# Tuning a minibinder against a plant methyltransferase

The target was an S-adenosyl-L-methionine-dependent methyltransferase from a flowering plant (Mesangiospermae), possibly a single domain of the protein. Its site centered on a β-strand, flanked by helices and loops rich in aromatic and aliphatic side chains.

Target sequence: MSSQENGSSEHPTWPEFKLPDLLSTGTVRQVHATIENEWDPLQRSACQTAAGRALWKHVIHDPLADILAGETYLKNFHEKIKKDCVNKAREISGVILAVRTLWFDSKLEAALHSFNDREAQVVLLGAGMDARAYRLSCLKESNVFEVDFPEVLQIKATLLQAAMDSTNDHQYLTMTAKSITRVAADIRSNDWLEKLQISGFVPEKNTVWVLEGILYYLSHSEATQSLQFHLPFLQRLA

Starting minibinder: MFEVLEKIFEQARKSKNSLILLNISGDDGDSTFDLFYDNNGKGFIFDPDKGLIEFAKDFESFKEVIEELL

Predicted starting complex, target first:
């Protein structure tokens, strides 16, 4: 039984769960159906991570996270948080993700400030549904490279375009980074560095590499079980 | 994992300044590290729990430190 305060609409400690109207449009629904039906579990984990950022919006300012996550992952993550709160769990689902996100944001900001360089490069390996290039003001003078599978980058571009075309559900989309280059590559292959360099990466320039959610395998059999267990927060490395 | 990290390590040696933000997930949980170099050819790993750990500027030294921290 929730406690009742007379005249107050601020009973829950969490922001109200609400699905943006954009998620119900045909284009966005179809894109997320494609993710759910065709992406492998590691690729789909990007949507779960985005859902975590969206539901921790009292801590993480990421206005694109809900569209990037999609309805299924938002609902599922919300149900996990509800269960954790009811069960008085010591760690609410997504807290590790929230702390890591704030940590990486802080370190990225500090490094770019220290470089004091209008040509600094930021490489997001396994970018997934990351939206730092749209939300971090420290990137305004930086050239951002988002590296992921071509199908991930294409679907992300479609979702971002849908968000940009819809002014009724969100504040205006503003790109923060000086540039964003999408590099279609499998980081386990031998050619991802070549593809990155062809896309304009310059090895000698100041660079921040971001590898978030990297799976460490102890063995092939353990990796298979760990993949099933850690999919929400992982990007597979070979 | 270390094949990708080795390639990034080699690229970081070429840049004027570099930072590697690394979050590794394993069976025992998540580990988060900062990796950077000074101008004297030394590498450093910052572990929030253990502090600053120096390593030789080569991949094998880096790998040994990461494996110890995991």

All structures and binding changes described here were predicted by computation, and none was observed experimentally.

The binder had 70 residues, so every residue numbered 100 or above belongs to the target. At the start, the binder's first strand paired with the target backbone along Thr207, Trp209 and Leu211. Its first helix lay against Trp192 and Trp209, while its second strand faced the target helix carrying Trp103, Phe104 and Lys107. Each variant was built on the best design so far, the incumbent, and compared with it.

## 1. D27P+D34F

D27P+D34F was predicted to boost binding and became the incumbent. Asp27, in a binder loop, had hydrogen-bonded to Ser226 but sat near the like-charged Glu222. Asp34, on the second strand, had formed a salt bridge with Lys107. Neither replacement made a persistent target contact. Relief of charge repulsion may have helped, but the two mutations were not tested separately.

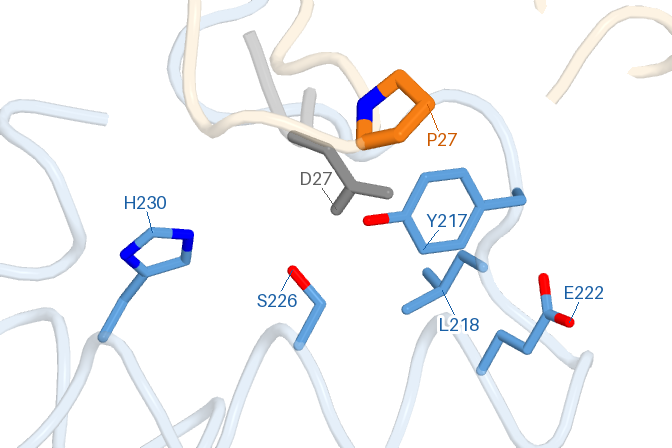
D27P beside target Tyr217, Glu222 and Ser226, with the old side chain gray, the new one orange and target residues blue. Dashes in these pictures mark polar contacts in a single prediction; the text counts only contacts that most of the models share.

## 2. L22A

With L22A, predicted binding improved, and the mutation was carried forward. This first-strand position touched Leu211 both before and after. Elsewhere, Phe34 gained contact with Arg100, Asn17 settled against Asn206, and Asp30 formed a salt bridge with Arg236, although Leu21 lost Val208 and Val210. The smaller side chain may have let the binder seat more comfortably.

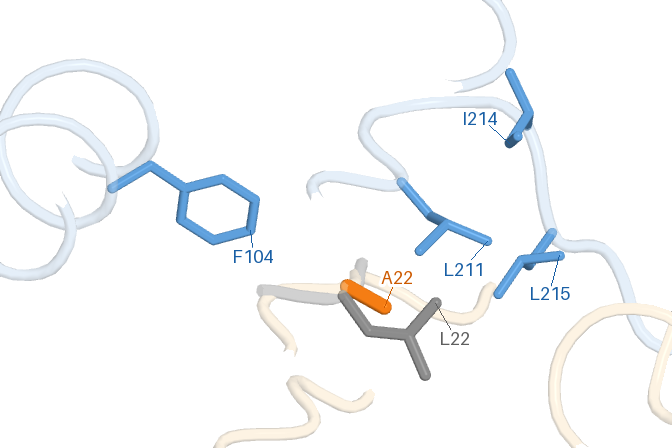
L22A with target Phe104, Leu211, Ile214 and Leu215.

## 3. L21F+A22L

L21F+A22L was predicted to diminish binding sharply and was discarded. Phe21 kept the first strand's backbone pairing and reached Leu108, Val208 and Val210, but gave up Trp103. Leu22 still met Leu211. Restoring that leucine undid the previous gain and probably explained some of the loss, leaving the phenylalanine's share unknown.

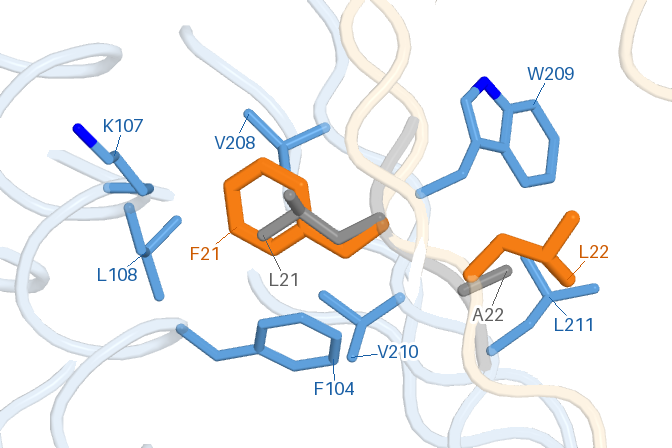
L21F+A22L among target Phe104, Lys107, Leu108 and Val208 through Leu211.

## 4. F34L

Predicted binding was greatly reduced by F34L, so phenylalanine stayed. In the incumbent, its ring rested on Arg100 and Phe104. Leucine instead touched Trp103 and Lys107, and the binder's Phe36 lost those same partners. The aromatic ring seemed to let the second strand cover more of the target helix.

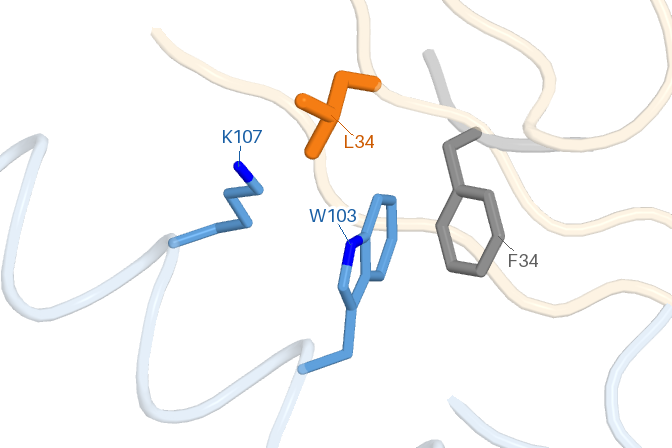
F34L near target Trp103 and Lys107, with the old binder superimposed on the new pose.

## 5. N17Y+I20P

N17Y+I20P strongly reduced predicted binding and was rejected. Tyr17, at the start of the first strand, stayed against Phe115 but lost the side-chain hydrogen bond to Asn206. Pro20 only grazed Trp209, which isoleucine had leaned on. Proline also lacks a backbone NH and fits strands poorly, so either mutation could have been costly.

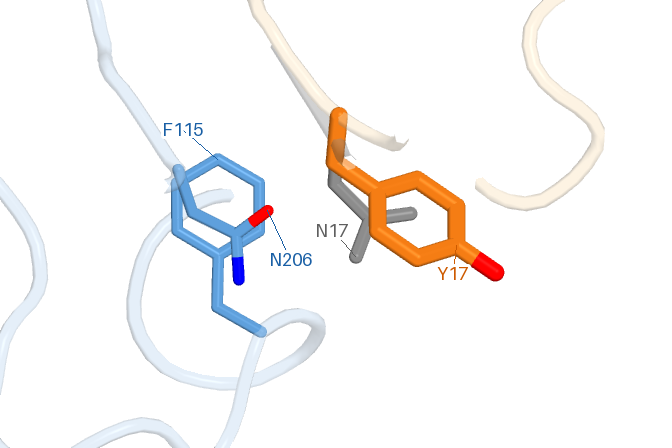
N17Y beside target Phe115 and Asn206.

## 6. K16F

K16F was predicted to diminish binding, and lysine was retained. Both residues made the same backbone hydrogen bond from this binder loop to Glu204, and only the Asp30–Arg236 salt bridge disappeared. A positive charge may be preferable near the glutamate, but the contacts offered no clear explanation.

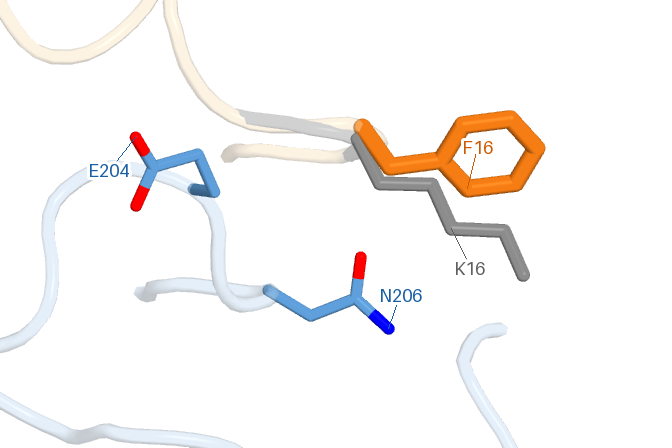
K16F next to target Glu204 and Asn206.

## 7. L5H

L5H brought a large reduction in predicted binding and was dropped. Histidine in the first helix still touched Leu215, as leucine had, while Phe34 lost Arg100. A polar ring was probably a poor match for this greasy patch, since burying it sheds water without necessarily replacing the hydrogen bonds.

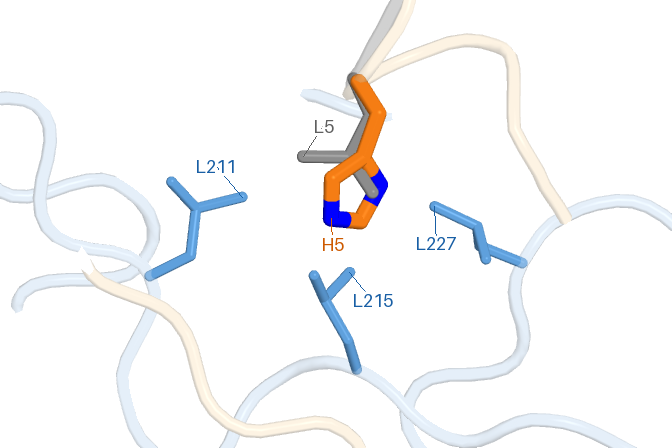
L5H with target Leu211, Leu215 and Leu227.

## 8. F2H+I20T

For F2H+I20T, predicted binding was reduced, and the incumbent stood. In the first helix, Phe2 had contacted Tyr217, whereas His2 lay against Tyr216 and hydrogen-bonded to it. Thr20 remained on Trp209 but offered a smaller, more polar surface than isoleucine. Lost hydrophobicity at either position could have outweighed the new bond.

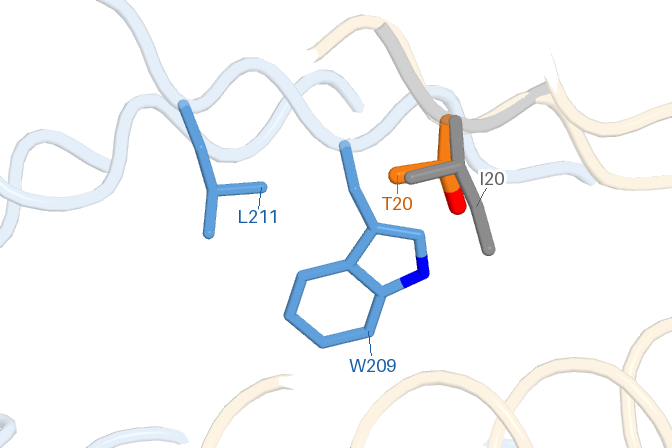
I20T beside target Trp209 and Leu211.

## 9. N17P+G29N

N17P+G29N was predicted to diminish binding greatly, and neither mutation was kept. Pro17 lost the hydrogen bonds to Asn206 and Thr207 and hardly reached Phe115, while nearby Lys14 and Ser15 let go of Pro203. In the loop after the first strand, Asn29 lost glycine's faint contact with Phe229, Phe233 and Arg236. Disrupted strand pairing looked the likelier cause, though it was not isolated.

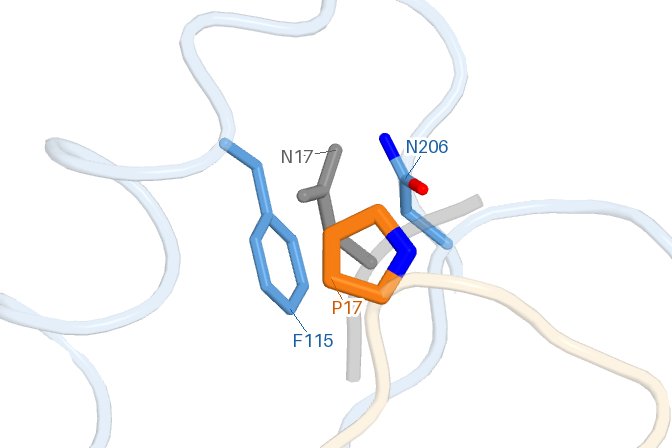
N17P with target Phe115 and Asn206.

## 10. Q11A

Q11A reduced predicted binding and was set aside. From the first helix, glutamine had spanned Leu193 and Trp209, but alanine reached only the tryptophan. Ser15 also lost its hydrogen bonds to the target backbone. Although glutamine is polar, its length apparently supplied useful packing here.

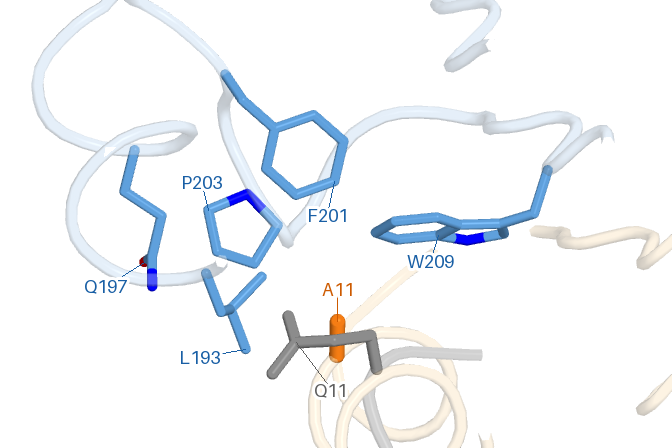
Q11A among target Leu193, Gln197, Phe201, Pro203 and Trp209.

## 11. N17D

Predicted binding was reduced with N17D, so asparagine remained. Aspartate preserved the backbone hydrogen bonds and the Phe115 contact, but its side chain no longer bonded to or rested against Asn206. The two residues are similar in shape, which suggested that asparagine's neutral, hydrogen-donating amide mattered.

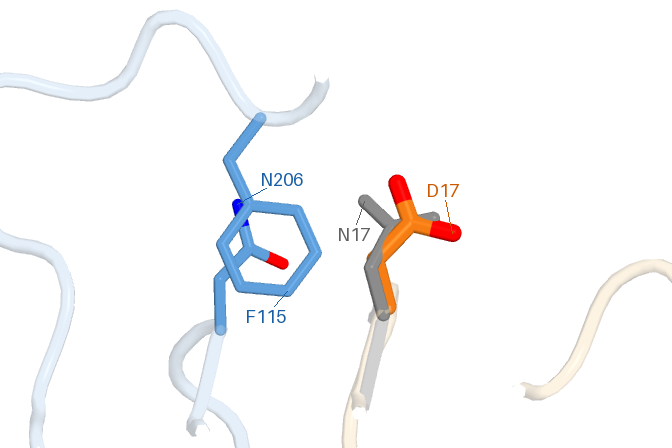
N17D next to target Phe115 and Asn206.

## 12. I24V+P27E

I24V+P27E was predicted to diminish binding and was not adopted. Val24 kept the first strand's contact with Leu215 using a smaller side chain. Pro27 lay against Tyr217 in the incumbent, whereas Glu27 found no lasting partner. Returning a negative charge to the vicinity of Glu222 may have hurt, as may trimming residue 24.

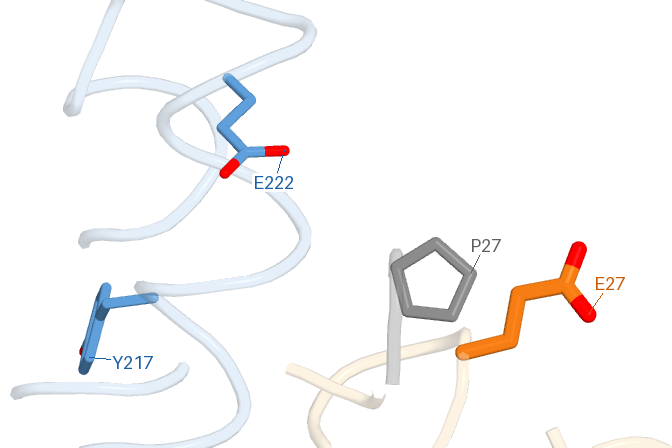
P27E with target Tyr217 and Glu222.

## 13. Q11E+D28K

With Q11E+D28K, predicted binding was severely reduced, and both were discarded. Glu11 still contacted Leu193 and Trp209, while Lys28 lost the loop's glancing contact with Phe229. Ser15 and Lys16 also lost their hydrogen bonds to the Pro203–Lys205 loop. Placing a charge against hydrophobic residues was a plausible penalty, but an effect of D28K could not be excluded.

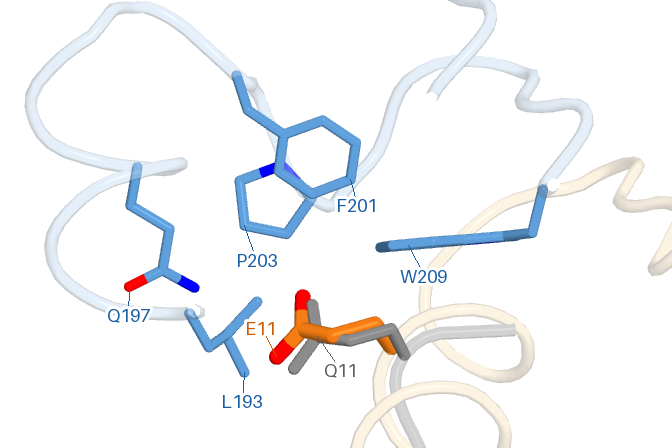
Q11E among target Leu193, Gln197, Phe201, Pro203 and Trp209.

## 14. F34V

F34V was predicted to diminish binding steeply and was rejected. Valine touched only Trp103, abandoning Arg100 and Phe104, and Phe36 again lost Trp103 and Lys107. Valine generally suits strands, so this result, together with F34L, pointed to a need for the ring's reach and flat surface.

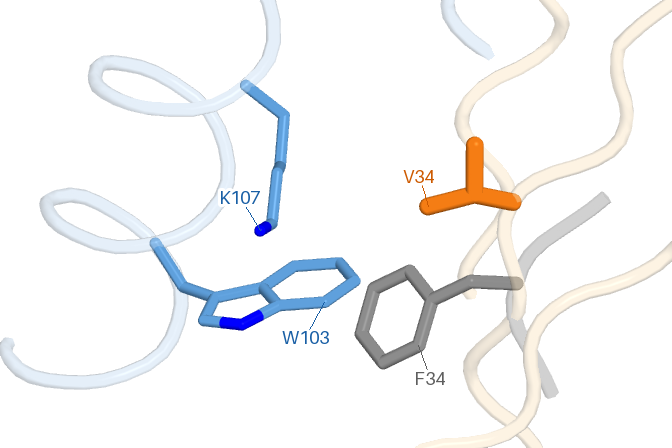
F34V near target Trp103 and Lys107, with the old binder overlaid on the new pose.

## 15. I20F

I20F greatly reduced predicted binding, and isoleucine stayed. Phenylalanine retained Trp209 and added Leu211, so its contacts alone did not explain the loss. The bulky ring may have fitted awkwardly, or the strand may have favored a β-branched residue.

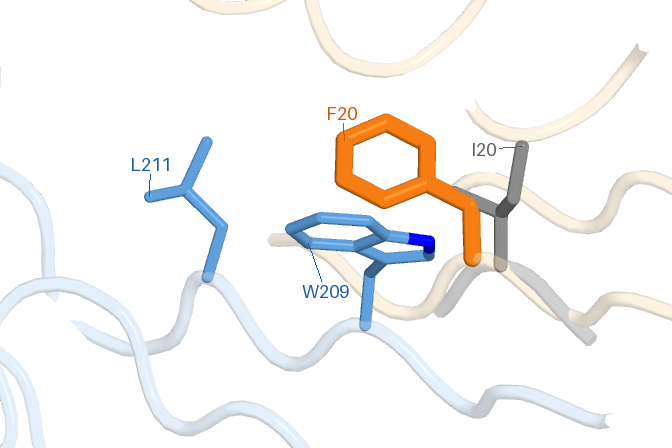
I20F beside target Trp209 and Leu211.

## 16. K14R+N39Q

K14R+N39Q left predicted binding essentially unchanged and was not carried forward. Arg14, at the end of the first helix, kept Pro203 and added a salt bridge to Glu204. Loop residue Gln39 hydrogen-bonded to Ser114, where asparagine had lacked a stable partner. Competition from water, or the loss of the Phe36–Lys107 and Asp30–Arg236 contacts, may have offset these additions.

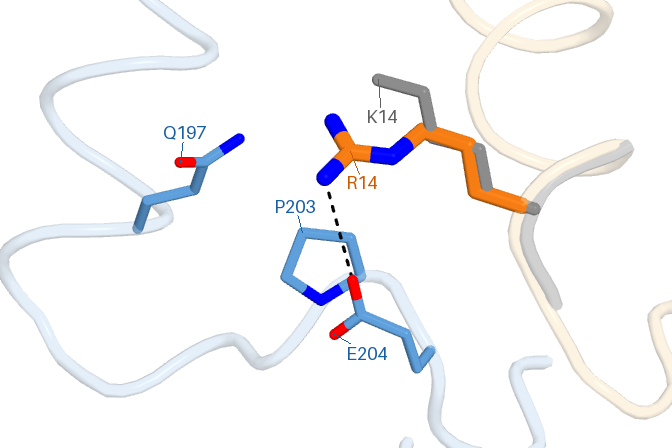
K14R with target Gln197, Pro203 and Glu204.

## 17. I20A

I20A was predicted to diminish binding and was dropped. Alanine scarcely reached Trp209, and the Leu19–Val208 and Phe34–Arg100 contacts disappeared. With both a smaller and a larger residue faring worse, position 20 appeared to favor a medium-sized hydrophobic side chain.

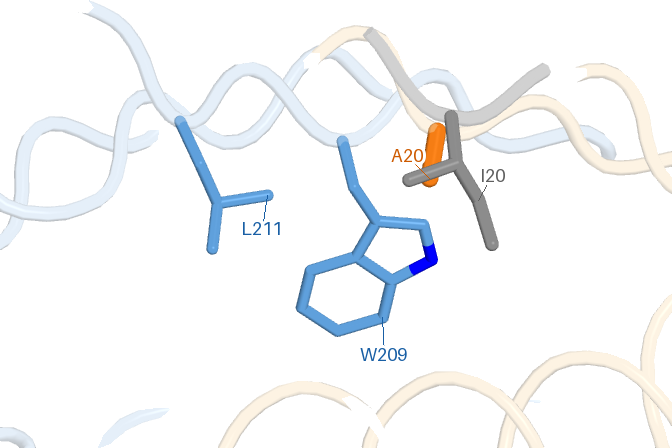
I20A next to target Trp209 and Leu211.

## 18. S15A

Predicted binding improved with S15A, which became the incumbent. Serine, in the loop before the first strand, had hydrogen-bonded to the backbone of Pro203 and Lys205. Alanine merely brushed that target loop, and the Asp30–Arg236 salt bridge was lost too. The contacts did not account for the gain, though a methyl group may have been cheaper to shield from water than a hydroxyl.

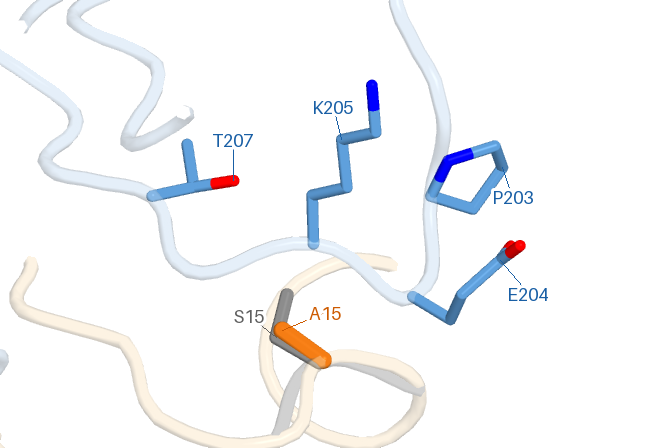
S15A with target Pro203, Glu204, Lys205 and Thr207.

## What the target favored

The best design carried S15A+L22A+D27P+D34F. Its predicted binding was greatly improved over the start, and its interface was modelled with confidence.

Final sequence: MFEVLEKIFEQARKAKNSLILANISGPDGDSTFFLFYDNNGKGFIFDPDKGLIEFAKDFESFKEVIEELL

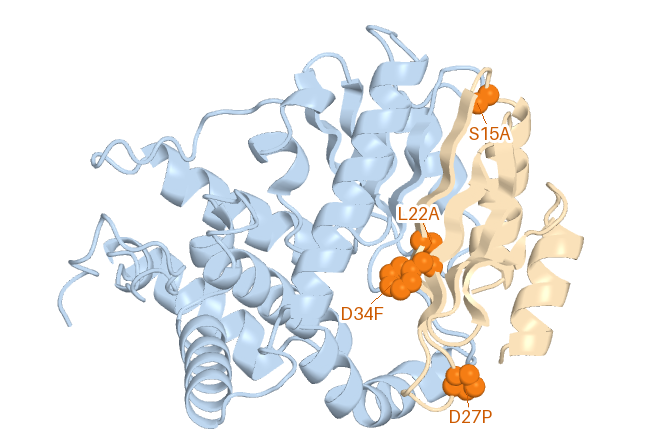
The final complex, with the target pale blue, the binder pale orange and the mutated side chains as orange spheres.

The predictions favored a binder strand, from Asn17 to Ser25, that paired with the target backbone between Thr207 and Tyr217. Along it, they preferred a neutral amide at 17 for Asn206, isoleucine at 20 against Trp209, and a small residue at 22 by Leu211, with Leu21 facing the target helix.

Hydrophobic packing flanked this strand. On one side, Leu5 met Leu215, the unvaried Ile8 sat among Leu125, Trp192, Trp209 and Leu211, and a long, uncharged Gln11 reached Leu193. On the other, aromatic Phe34 and its neighbor Phe36 covered the helix from Arg100 to Lys107. In the loops, the predictions favored alanine at 15 and lysine over phenylalanine at 16. Proline at 27 lay against Tyr217 and Leu218, though it was never tested alone.

The predictions argued against a polar ring at 5, an acid at 17, much more or less bulk at 20, and aliphatic replacements at 34. Variants with proline in the pairing strand or an acid at 11 or 27 also fared poorly, though each carried a second mutation. Extra hydrogen bonds and salt bridges were an unreliable guide, and predicted binding seemed to depend more on intact strand pairing and well-sized hydrophobic side chains.